The target is a VapC family toxin from a type II toxin-antitoxin system of the Rhizobium/Agrobacterium group. The site combines helical surfaces with two loops, and the binder is an antibody Fv.

Target sequence: MTLVIDASITASWLLPDEQSAGGQAWFTKTLRQGAAVPAIWQYEVRNILRICEKRGRLGPVGIVKALETLASLPIVTASMEGWDHIMWLSARHTLTIYDAAYLELALRVDGQLATFDRALAAAAQANGVLACV

Starting binder: VH: QITLKESGPTLVKPTQTLTLTCSFSGFSMSERGTILGWIRQPPGKALEWLALILSTNFKAHTTSLKTRLTISKDTSKNQVVLTMTNMDPVDTATYYCARNIGTLFPFVLGFDIWGQGTTVTVSS VL: ELVLTQPPSVSAAPGQKVTISCSGSSSEVEFLSISWYQQLPGTAPKLLIYDNDERPSGIPDRFSGSKSGTSATLGITGLQTGDEADYYCGTFDYRLDDFVFGGGTELTVL

Co-folded model of the target and the binder:
């Protein structure tokens, strides 16, 4: 079963002040079976790192190590497809286009979506694709 | 088997520049996630971290000595070099190179492999 | 600037348990990964614990680490005379790109 992860799950691995037991469980699962992400994930994660650096939560060495961690994880970026479905999910569940892209991917690949975002998790559950640890 | 060995002068005069080389085997600086660092210990005193270098050539230096320290690597020679300018008698210490333990978490550093150290005396 | 404070010395009898504390000067220590080192007389330091409570291969389980709030603790059970050494905590402050050692603790086995 394909695991889809979002930026909130990923941030918990890369930022020491966002670590949690739940995030560690997803890290271990991602290492074992891999994960899929939409293309927006690449930008969202790197933008989080950049914002954290600007706010003094992470220094340049920490940024480089975070990027090395990302590169070593078995994460595959899926092509962007199903834009009409993304738009529909966004409207149906009152999600941003960004969040709807994650949900659409999970549905398209018959997978499960892991997220700490409550609105996205509720939408994933309503569609039967919310991942459980 | 992973080994590290420090080499360089054992006696330096005040104001001179110290250059120390860490020669290593059993791994390469081109391996992802590799970090080497330099730590010193004055006689009878605590460990003091000086600098580190990542496989990506990013570097960090202890704030108090940043203007005096340069760290570099030569991946083809399996060497990391520390240069410290304007040596003073208070810089008399044993100098160690060490490698970070391999881990995927970006903020975990623990020096698991150490050289035997080289003692540098700064004497007028 | 982050400071890690350790007691200058501790002592206990062979077979007993001892703990060595490492207290951080900043609330950020709660989120930092603590490592512990043993330095036997005349030798290079040896990593005992990393990431607060993880043991490298070859380190016996009588060495343990923990962290609560801004304080970390190294525990040593079944003390042996060969455990007489200096012990250091250390951490990387990922905000400042600075690695800091504690001042060290001299363990005497009486």
């Amino acid at each position: 079963m394909t695991l889809v992860i979002d930026a909130s799950i990923t941030a918990s691995w890369l930022l020491p002040d966002e670590q949690s037991a739940g995030g560690q469980a997803w890290f271990t699962k991602t290492l074992r079976q891999g994960a899929a992400v939409p293309a927006i994930w690449q930008y969202e994660v790197r933008n989080i790192l950049r914002i954290c650096e600007k706010r003094g939560r992470l220094g340049p060495v920490g940024i480089v190590k975070a990027l090395e961690t990302l590169a070593s994880l078995p994460i595959v970026t899926a092509s962007m497809e199903g834009w009409d479905h993304i738009m529909w999910l966004s409207a149906r569940h009152t999600l941003t286009i960004y969040d709807a892209a994650y949900l659409e991917l999970a549905l398209r690949v018959d997978g499960q979506l892991a997220t700490f975002d409550r609105a996205l998790a509720a939408a994933a559950q309503a569609n039967g694709v919310l991942a459980c640890v | 088997q992973i080994t590290l060995k420090e080499s360089g002068p054992t006696l330096v005069k005040p104001t001179q520049t110290l250059t120390l080389t860490c020669s290593f085997s059993g791994f390469s600086m081109s391996e992802r996630g590799t970090i080497l660092g330099w730590i010193r210990q004055p006689p009878g005193k605590a460990l003091e971290w000086l600098a580190l270098i990542l496989s990506t050539n990013f570097k960090a230096h202890t704030t108090s000595l940043k203007t005096r320290l340069t760290i570099s690597k030569d991946t083809s020679k399996n060497q990391v070099v520390l240069t410290m300018t304007n040596m003073d008698p208070v810089d008399t210490a044993t100098y160690y190179c060490a490698r970070n333990i391999g881990t995927l978490f970006p903020f975990v550093l623990g020096f698991d492999i150490w050289g035997q150290g080289t003692t540098v005396t700064v004497s007028s | 600037e982050l400071v890690l404070t350790q007691p200058p010395s501790v002592s206990a009898a062979p077979g007993q348990k001892v703990t060595i504390s490492c207290s951080g000067s900043s609330s950020e220590v709660e989120f930092l990964s603590i490592s512990w080192y043993q330095q036997l007389p005349g030798t290079a330091p040896k990593l005992l614990i990393y990431d607060n409570d993880e043991r490298p291969s070859g380190i016996p389980d009588r060495f343990s680490g923990s962290k609560s709030g801004t304080s970390a603790t190294l525990g040593i059970t079944g003390l042996q005379t060969g455990d007489e050494a200096d012990y250091y905590c250390g951490t990387f402050d990922y905000r400042l790109d600075d690695f800091v050692f504690g001042g060290g603790t001299e363990l005497t086995v009486l």

Every structure and every change in binding described here is computed rather than measured. Numbering runs sequentially along each chain, with no antibody scheme. Binder residues are marked heavy or light, and all others are the target's. Each design is built on and compared with the reference, the best design so far.

## Light 95

Can light R to F at position 95 be regarded as beneficial? No, it is predicted to be detrimental. Light R95, in CDR-L3, rests against target R57, whereas the phenylalanine cannot be placed reliably. A rigid ring may fit this loop less well than a flexible chain. The starting binder remains the reference.

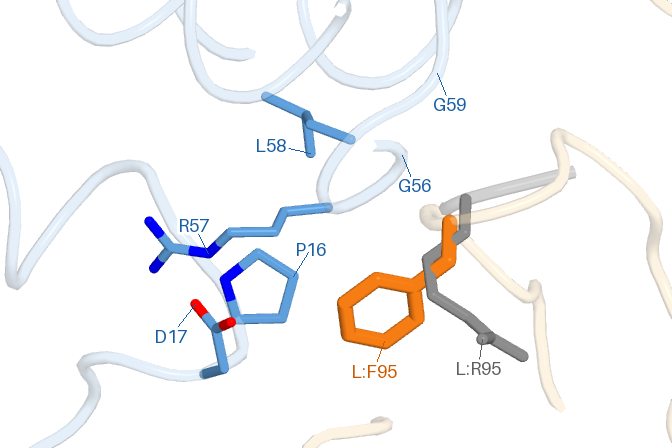
Light R to F at position 95, with the old side chain gray, the new one orange, and target residues including R57 and L58 blue. Only one of the repeated predictions is pictured each time, with dashes for its possible hydrogen bonds; a bond that most other predictions lack is treated as absent in the text.

## Heavy 107

Does heavy F to N at position 107 disrupt association with the target? No, predicted association is essentially unaffected. In CDR-H3, the phenylalanine lies against target P16 and Q19, and asparagine keeps only P16. The large ring seems dispensable, but the edit is not kept.

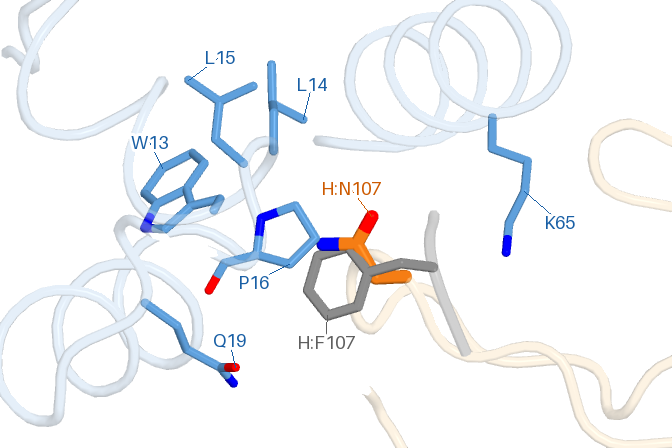
Heavy F to N at position 107, near target W13, P16 and Q19.

## Heavy 107 and light 94

Suppose our budget covers only improvements. Does heavy F to Q at position 107, with light Y to W at position 94, qualify? It doesn't; predicted binding is flat, and the reference stands.

Heavy Q107 keeps target P16 and trades Q19 for a hydrogen bond to the L14 backbone. Light W94, in CDR-L3, retains P16 and the backbone bond with G59, exchanging L58 for V61, G62 and K65. Heavy L104 loses target F27, so gains and losses may cancel.

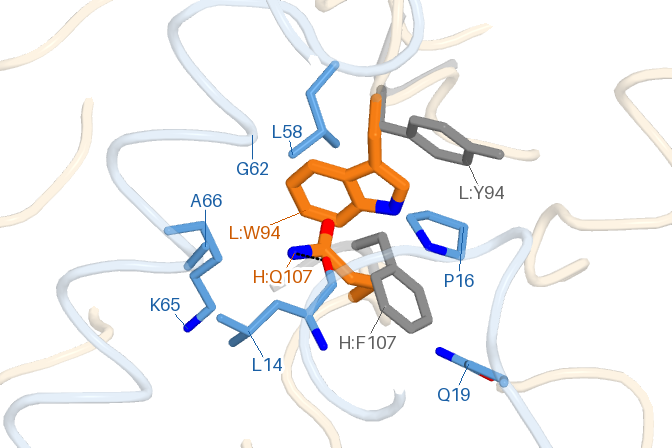
Light Y to W at position 94 and heavy F to Q at position 107, with target L14, P16 and K65.

## Heavy 105 and light 94

Is the interaction likely to be reinforced by heavy F to N at position 105 with light Y to F at position 94? Yes, it is predicted to be reinforced, and both edits enter the reference.

Heavy F105, in CDR-H3, lies against target Q24 and F27, while asparagine only grazes K65. Light F94 keeps the G59 backbone bond and shifts from P16 and L58 to G62 and K65. Heavy L104 loses target F27, but heavy F107 gains W13 and L15, and the heavy V108 backbone bonds to K65. CDR-H3 may be seated better, though neither edit can take sole credit.

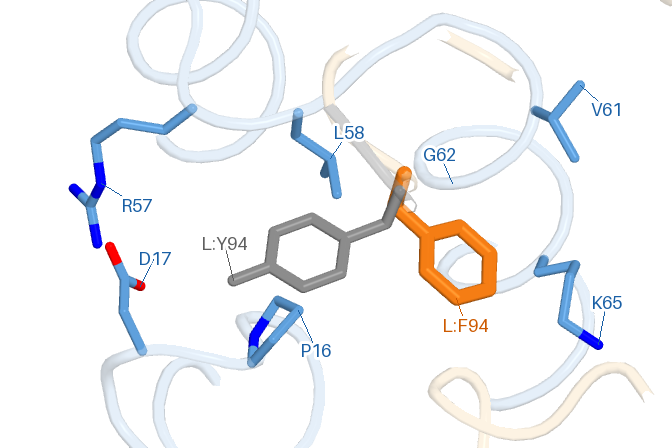
Light Y to F at position 94, among target P16, L58, G62 and K65.

## Heavy 58

Can heavy F to T at position 58 be considered beneficial for engaging the target? Yes, the predicted benefit is large, and this becomes the reference. Both side chains, in CDR-H2, meet target P60, V61 and V64, so the contacts alone do not explain the gain. Perhaps compact, branched threonine covers this hydrophobic helix end with less crowding.

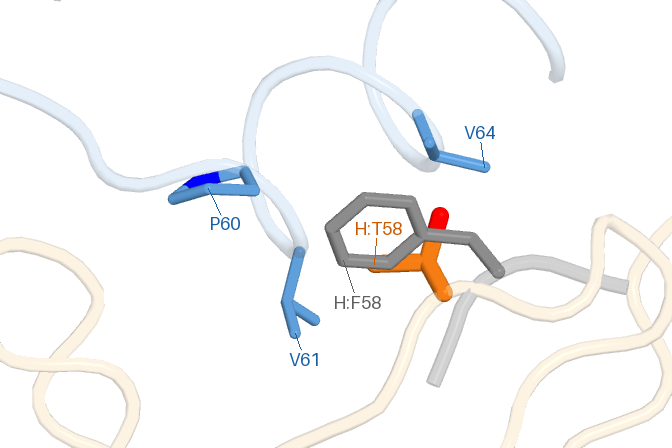
Heavy F to T at position 58, beside target P60, V61 and V64.

## Light 94

Does light F to D at position 94 disrupt association? Yes, modelled association weakens, so phenylalanine stays. Aspartate preserves the backbone bond with target G59 and touches P16, but gives up G62 and K65. New contacts from heavy L52 to V61 and the heavy P106 backbone to K65 do not compensate. Putting a charge in place of a ring probably costs both packing and hydration.

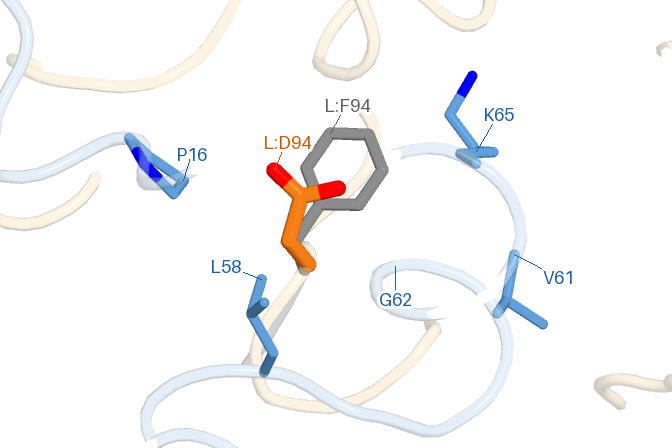
Light F to D at position 94, with target P16, G62 and K65.

## Light 97

If only improvements earn a place, does light D to N at position 97 qualify? It doesn't; computed binding is about level. This CDR-L3 residue trades target G59 for P60, while still touching V61 and bonding to its backbone. A neutral amide can make that hydrogen bond too, which suggests the charge matters little.

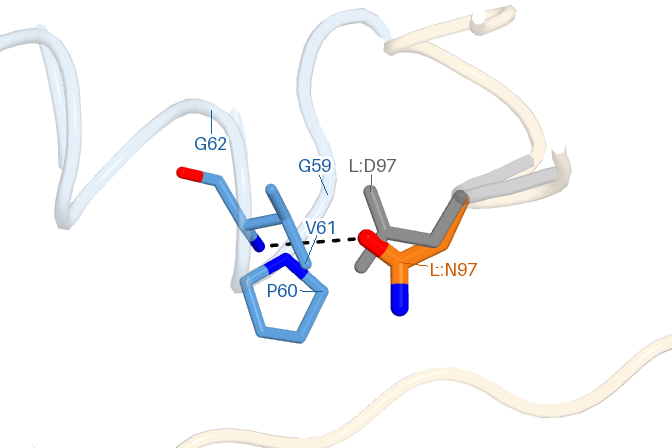
Light D to N at position 97, beside target G59, P60 and V61.

## Light 28

Is light E to Y at position 28 likely to reinforce the interaction? Yes, the prediction improves, and tyrosine joins the reference. Light E28, in CDR-L1, has no consistent target contact, while tyrosine brushes P16 and R57. Such faint contact explains little; added nonpolar surface or removal of the charge might contribute.

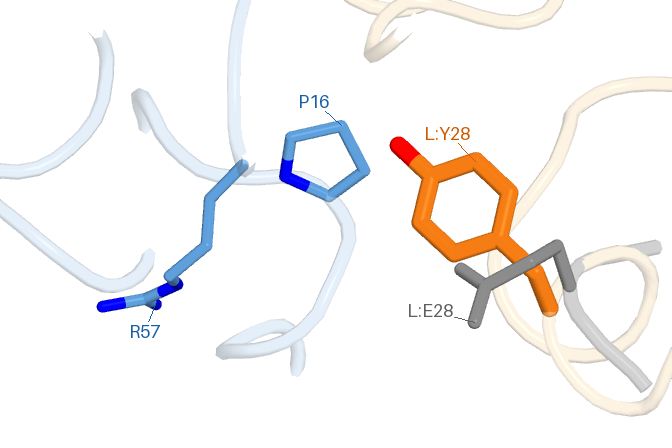
Light E to Y at position 28, near target P16 and R57.

## Light 31

Can light F to R at position 31 be regarded as beneficial? No, it is predicted to be inconsequential, and it is not kept. Either residue, in CDR-L1, rests on target P16 and D17 and bonds to Q19 through its backbone. Although D17 is acidic, the arginine shows no salt bridge to it.

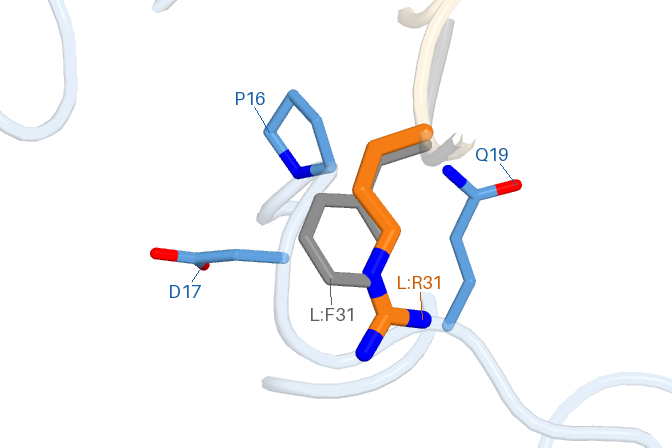
Light F to R at position 31, with target P16, D17 and Q19.

## Heavy 104

Does heavy L to E at position 104 disrupt the binder's association? Yes, disruption is predicted, so leucine stays. Heavy L104, in CDR-H3, nestles against target F27 and L31, and its backbone bonds to T69. Glutamate loses all this and merely skims T69. A carboxylate appears poorly suited to this greasy helical patch.

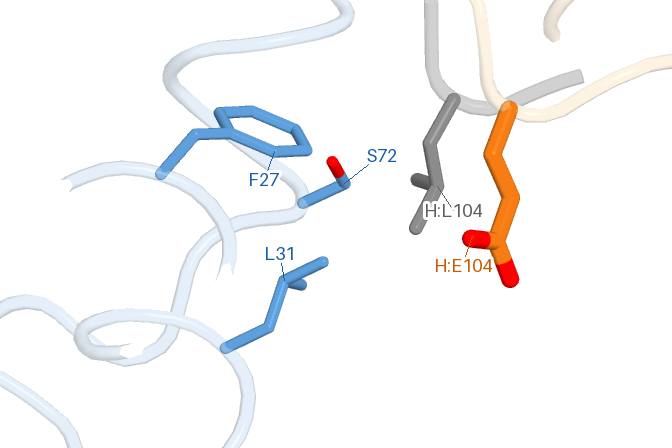
Heavy L to E at position 104, near target F27, L31 and S72.

## Heavy 105 and light 28

On a budget reserved for improvements, does heavy N to Q at position 105, with light Y to N at position 28, qualify? It doesn't; predicted binding goes down.

The longer heavy Q105 leaves its faint K65 contact to bond with target Q24 and touch F27, while light N28 loses the glancing contact with P16 and R57. Elsewhere, heavy F107 trades W13 and Q19 for L58 and G62, light F94 gains V61, and light F31 loses its Q19 bond. A looser hold around target P16 may be responsible, but the edits' effects cannot be separated. Neither is kept.

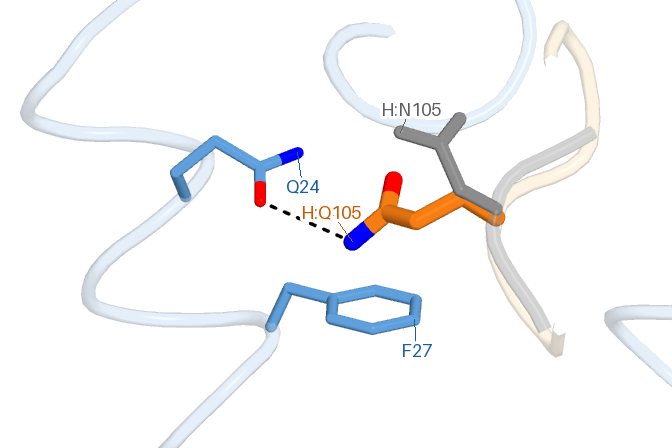
Heavy N to Q at position 105, beside target Q24 and F27.

## Light 31 and 97

Is the interaction likely to be reinforced by light F to H at position 31 with light D to N at position 97? No, it is expected to stay much as it is, and the reference holds. Histidine preserves the contacts with target P16, D17 and Q19. Asparagine again swaps G59 for P60 and keeps the V61 bond. Both seem to do their predecessors' work.

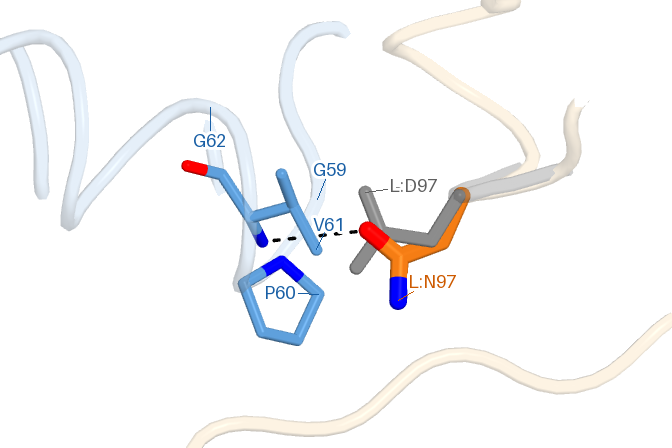
Light D to N at position 97, alongside target G59 through G62.

## Light 92 and 94

Can light F to Y at position 92, with light F to Y at position 94, be called beneficial? No, the computed effect is negligible, and both phenylalanines stay. In CDR-L3, light Y92 still meets target V61. Light Y94 loses L58, which the current reference touches, but keeps P16, G62, K65 and the G59 bond. The hydroxyls apparently add little to the rings.

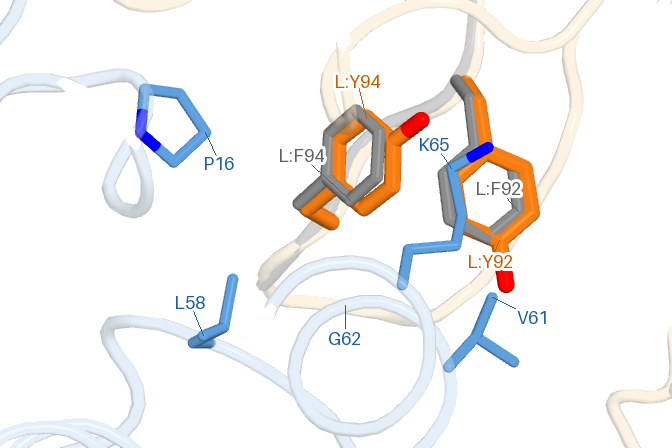
Light F to Y at positions 92 and 94, with target P16, L58, V61 and K65.

## Light 31 again

Does light F to Y at position 31 disrupt association? No, modelled association is about the same, and the reference is unchanged. The contacts with target P16 and D17 and the backbone bond to Q19 persist, as with arginine and histidine. That bond needs no particular side chain, which may explain the tolerance.

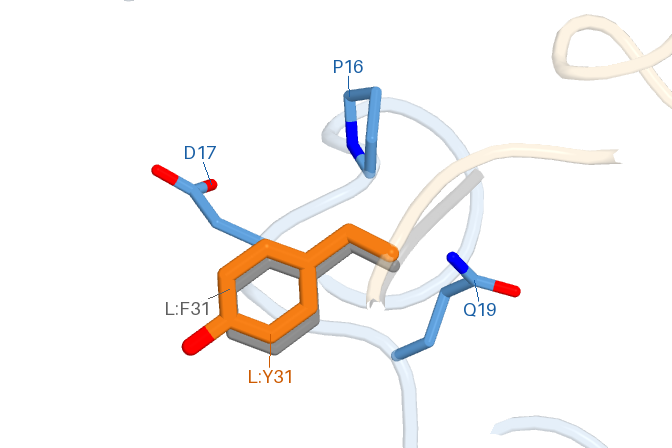
Light F to Y at position 31, beside target P16, D17 and Q19.

## Heavy 100 and 107

If we pay only for improvements, does heavy N to D at position 100, with heavy F to N at position 107, qualify? It qualifies; predicted binding goes up, and both edits are carried forward.

Heavy N100, in CDR-H3, scarcely reaches target K65, whereas aspartate forms a salt bridge with it. Heavy N107 gives up the ring's broad packing, keeping P16 and bonding to the W13 backbone. Heavy R32 also gains target A71, and heavy I35 gains K65. Since heavy N107 alone is neutral in an earlier background, the charge pair is a plausible cause, but no design isolates it.

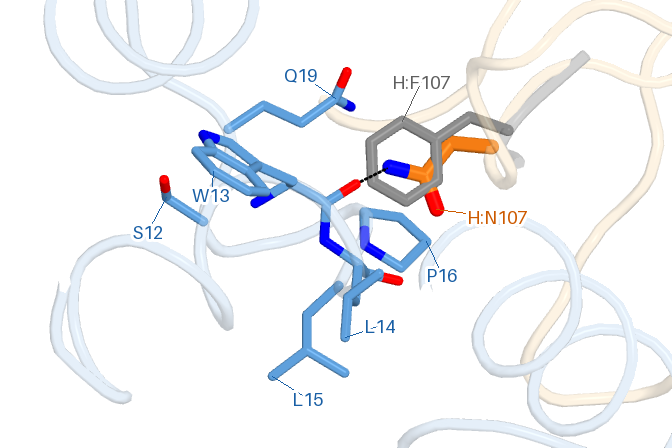
Heavy F to N at position 107, with target W13, L14, L15, P16 and Q19.

## Heavy 32 and 107

Are heavy R to L at position 32 and heavy N to F at position 107 likely to reinforce the interaction? No, they are predicted to undermine it, and neither is kept.

Heavy R32, in CDR-H1, lies along target E68 and A71, bonding to S72 and the A71 backbone. Leucine, with no polar tip, keeps only E68. Heavy F107 recovers its broad packing but forfeits the W13 bond, and heavy P106 loses A66. The missing hydrogen bonds may explain the decline, though each edit's share is unknown.

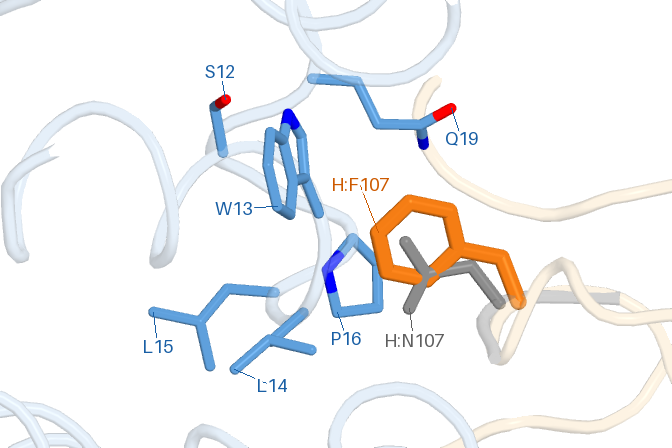
Heavy N to F at position 107, near target W13, P16 and Q19.

## Heavy 30

Can heavy S to T at position 30 be regarded as beneficial? No, it is predicted to make little difference, so serine stays. Neither residue at this CDR-H1 position holds a stable contact with the target, so the extra methyl presumably has nothing to engage.

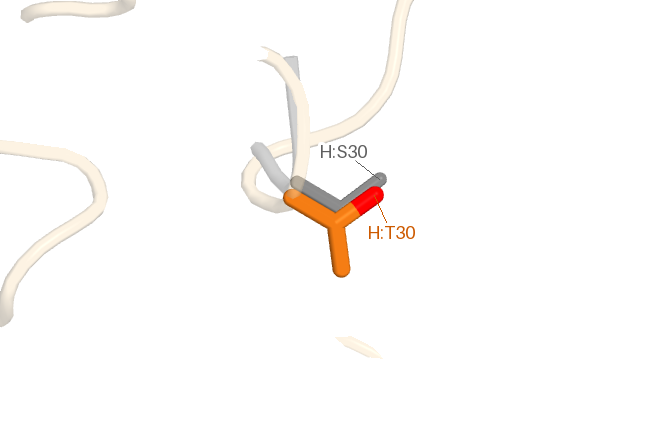
Heavy S to T at position 30, with no target residue close enough to draw.

## What does this target want?

The best design overall carries heavy T58, D100, N105 and N107 with light Y28 and F94. It is predicted to bind far better than the start, and its interface is modelled with confidence.

Final binder: VH: QITLKESGPTLVKPTQTLTLTCSFSGFSMSERGTILGWIRQPPGKALEWLALILSTNTKAHTTSLKTRLTISKDTSKNQVVLTMTNMDPVDTATYYCARDIGTLNPNVLGFDIWGQGTTVTVSS VL: ELVLTQPPSVSAAPGQKVTISCSGSSSYVEFLSISWYQQLPGTAPKLLIYDNDERPSGIPDRFSGSKSGTSATLGITGLQTGDEADYYCGTFDFRLDDFVFGGGTELTVL

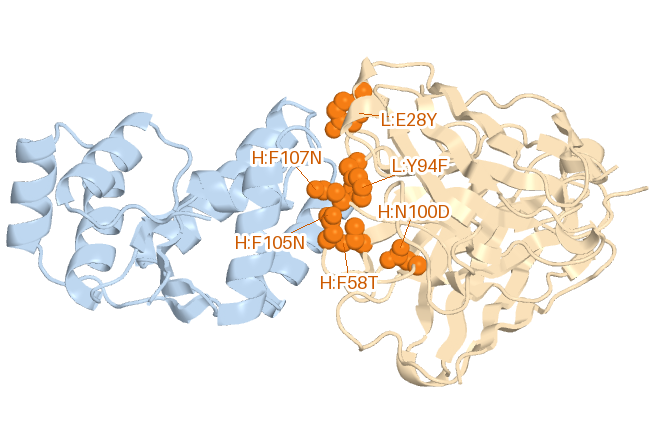
The whole final complex, with the target pale blue, the binder pale orange and side chains that differ from the start as orange spheres.

Along the target helix from P60 to S72, the predictions favor nonpolar packing at one end and polar partners farther on. Compact heavy T58, the clearest single gain, joins heavy L54, heavy T56 and light F92 around target V61 and V64. Acidic heavy D100 pairs with K65, which heavy I35, P106 and V108 also contact, and long, polar heavy R32 reaches A71 and S72. Nearby, target L31 suits hydrophobic heavy L104.

Around the target's loops, they favor an aromatic ring at light 94, arginine at light 95 and tyrosine at light 28. Small amides at heavy 105 and 107 suit the best design, though their gains come only in paired edits. Light 31 and 97 tolerate the replacements tried, which all preserve hydrogen bonds involving backbone atoms.

The predictions argue against acids at heavy 104 or light 94, phenylalanine at heavy 58 or light 95, and replacing the polar side chains at heavy 32 and 107 together with hydrophobic ones.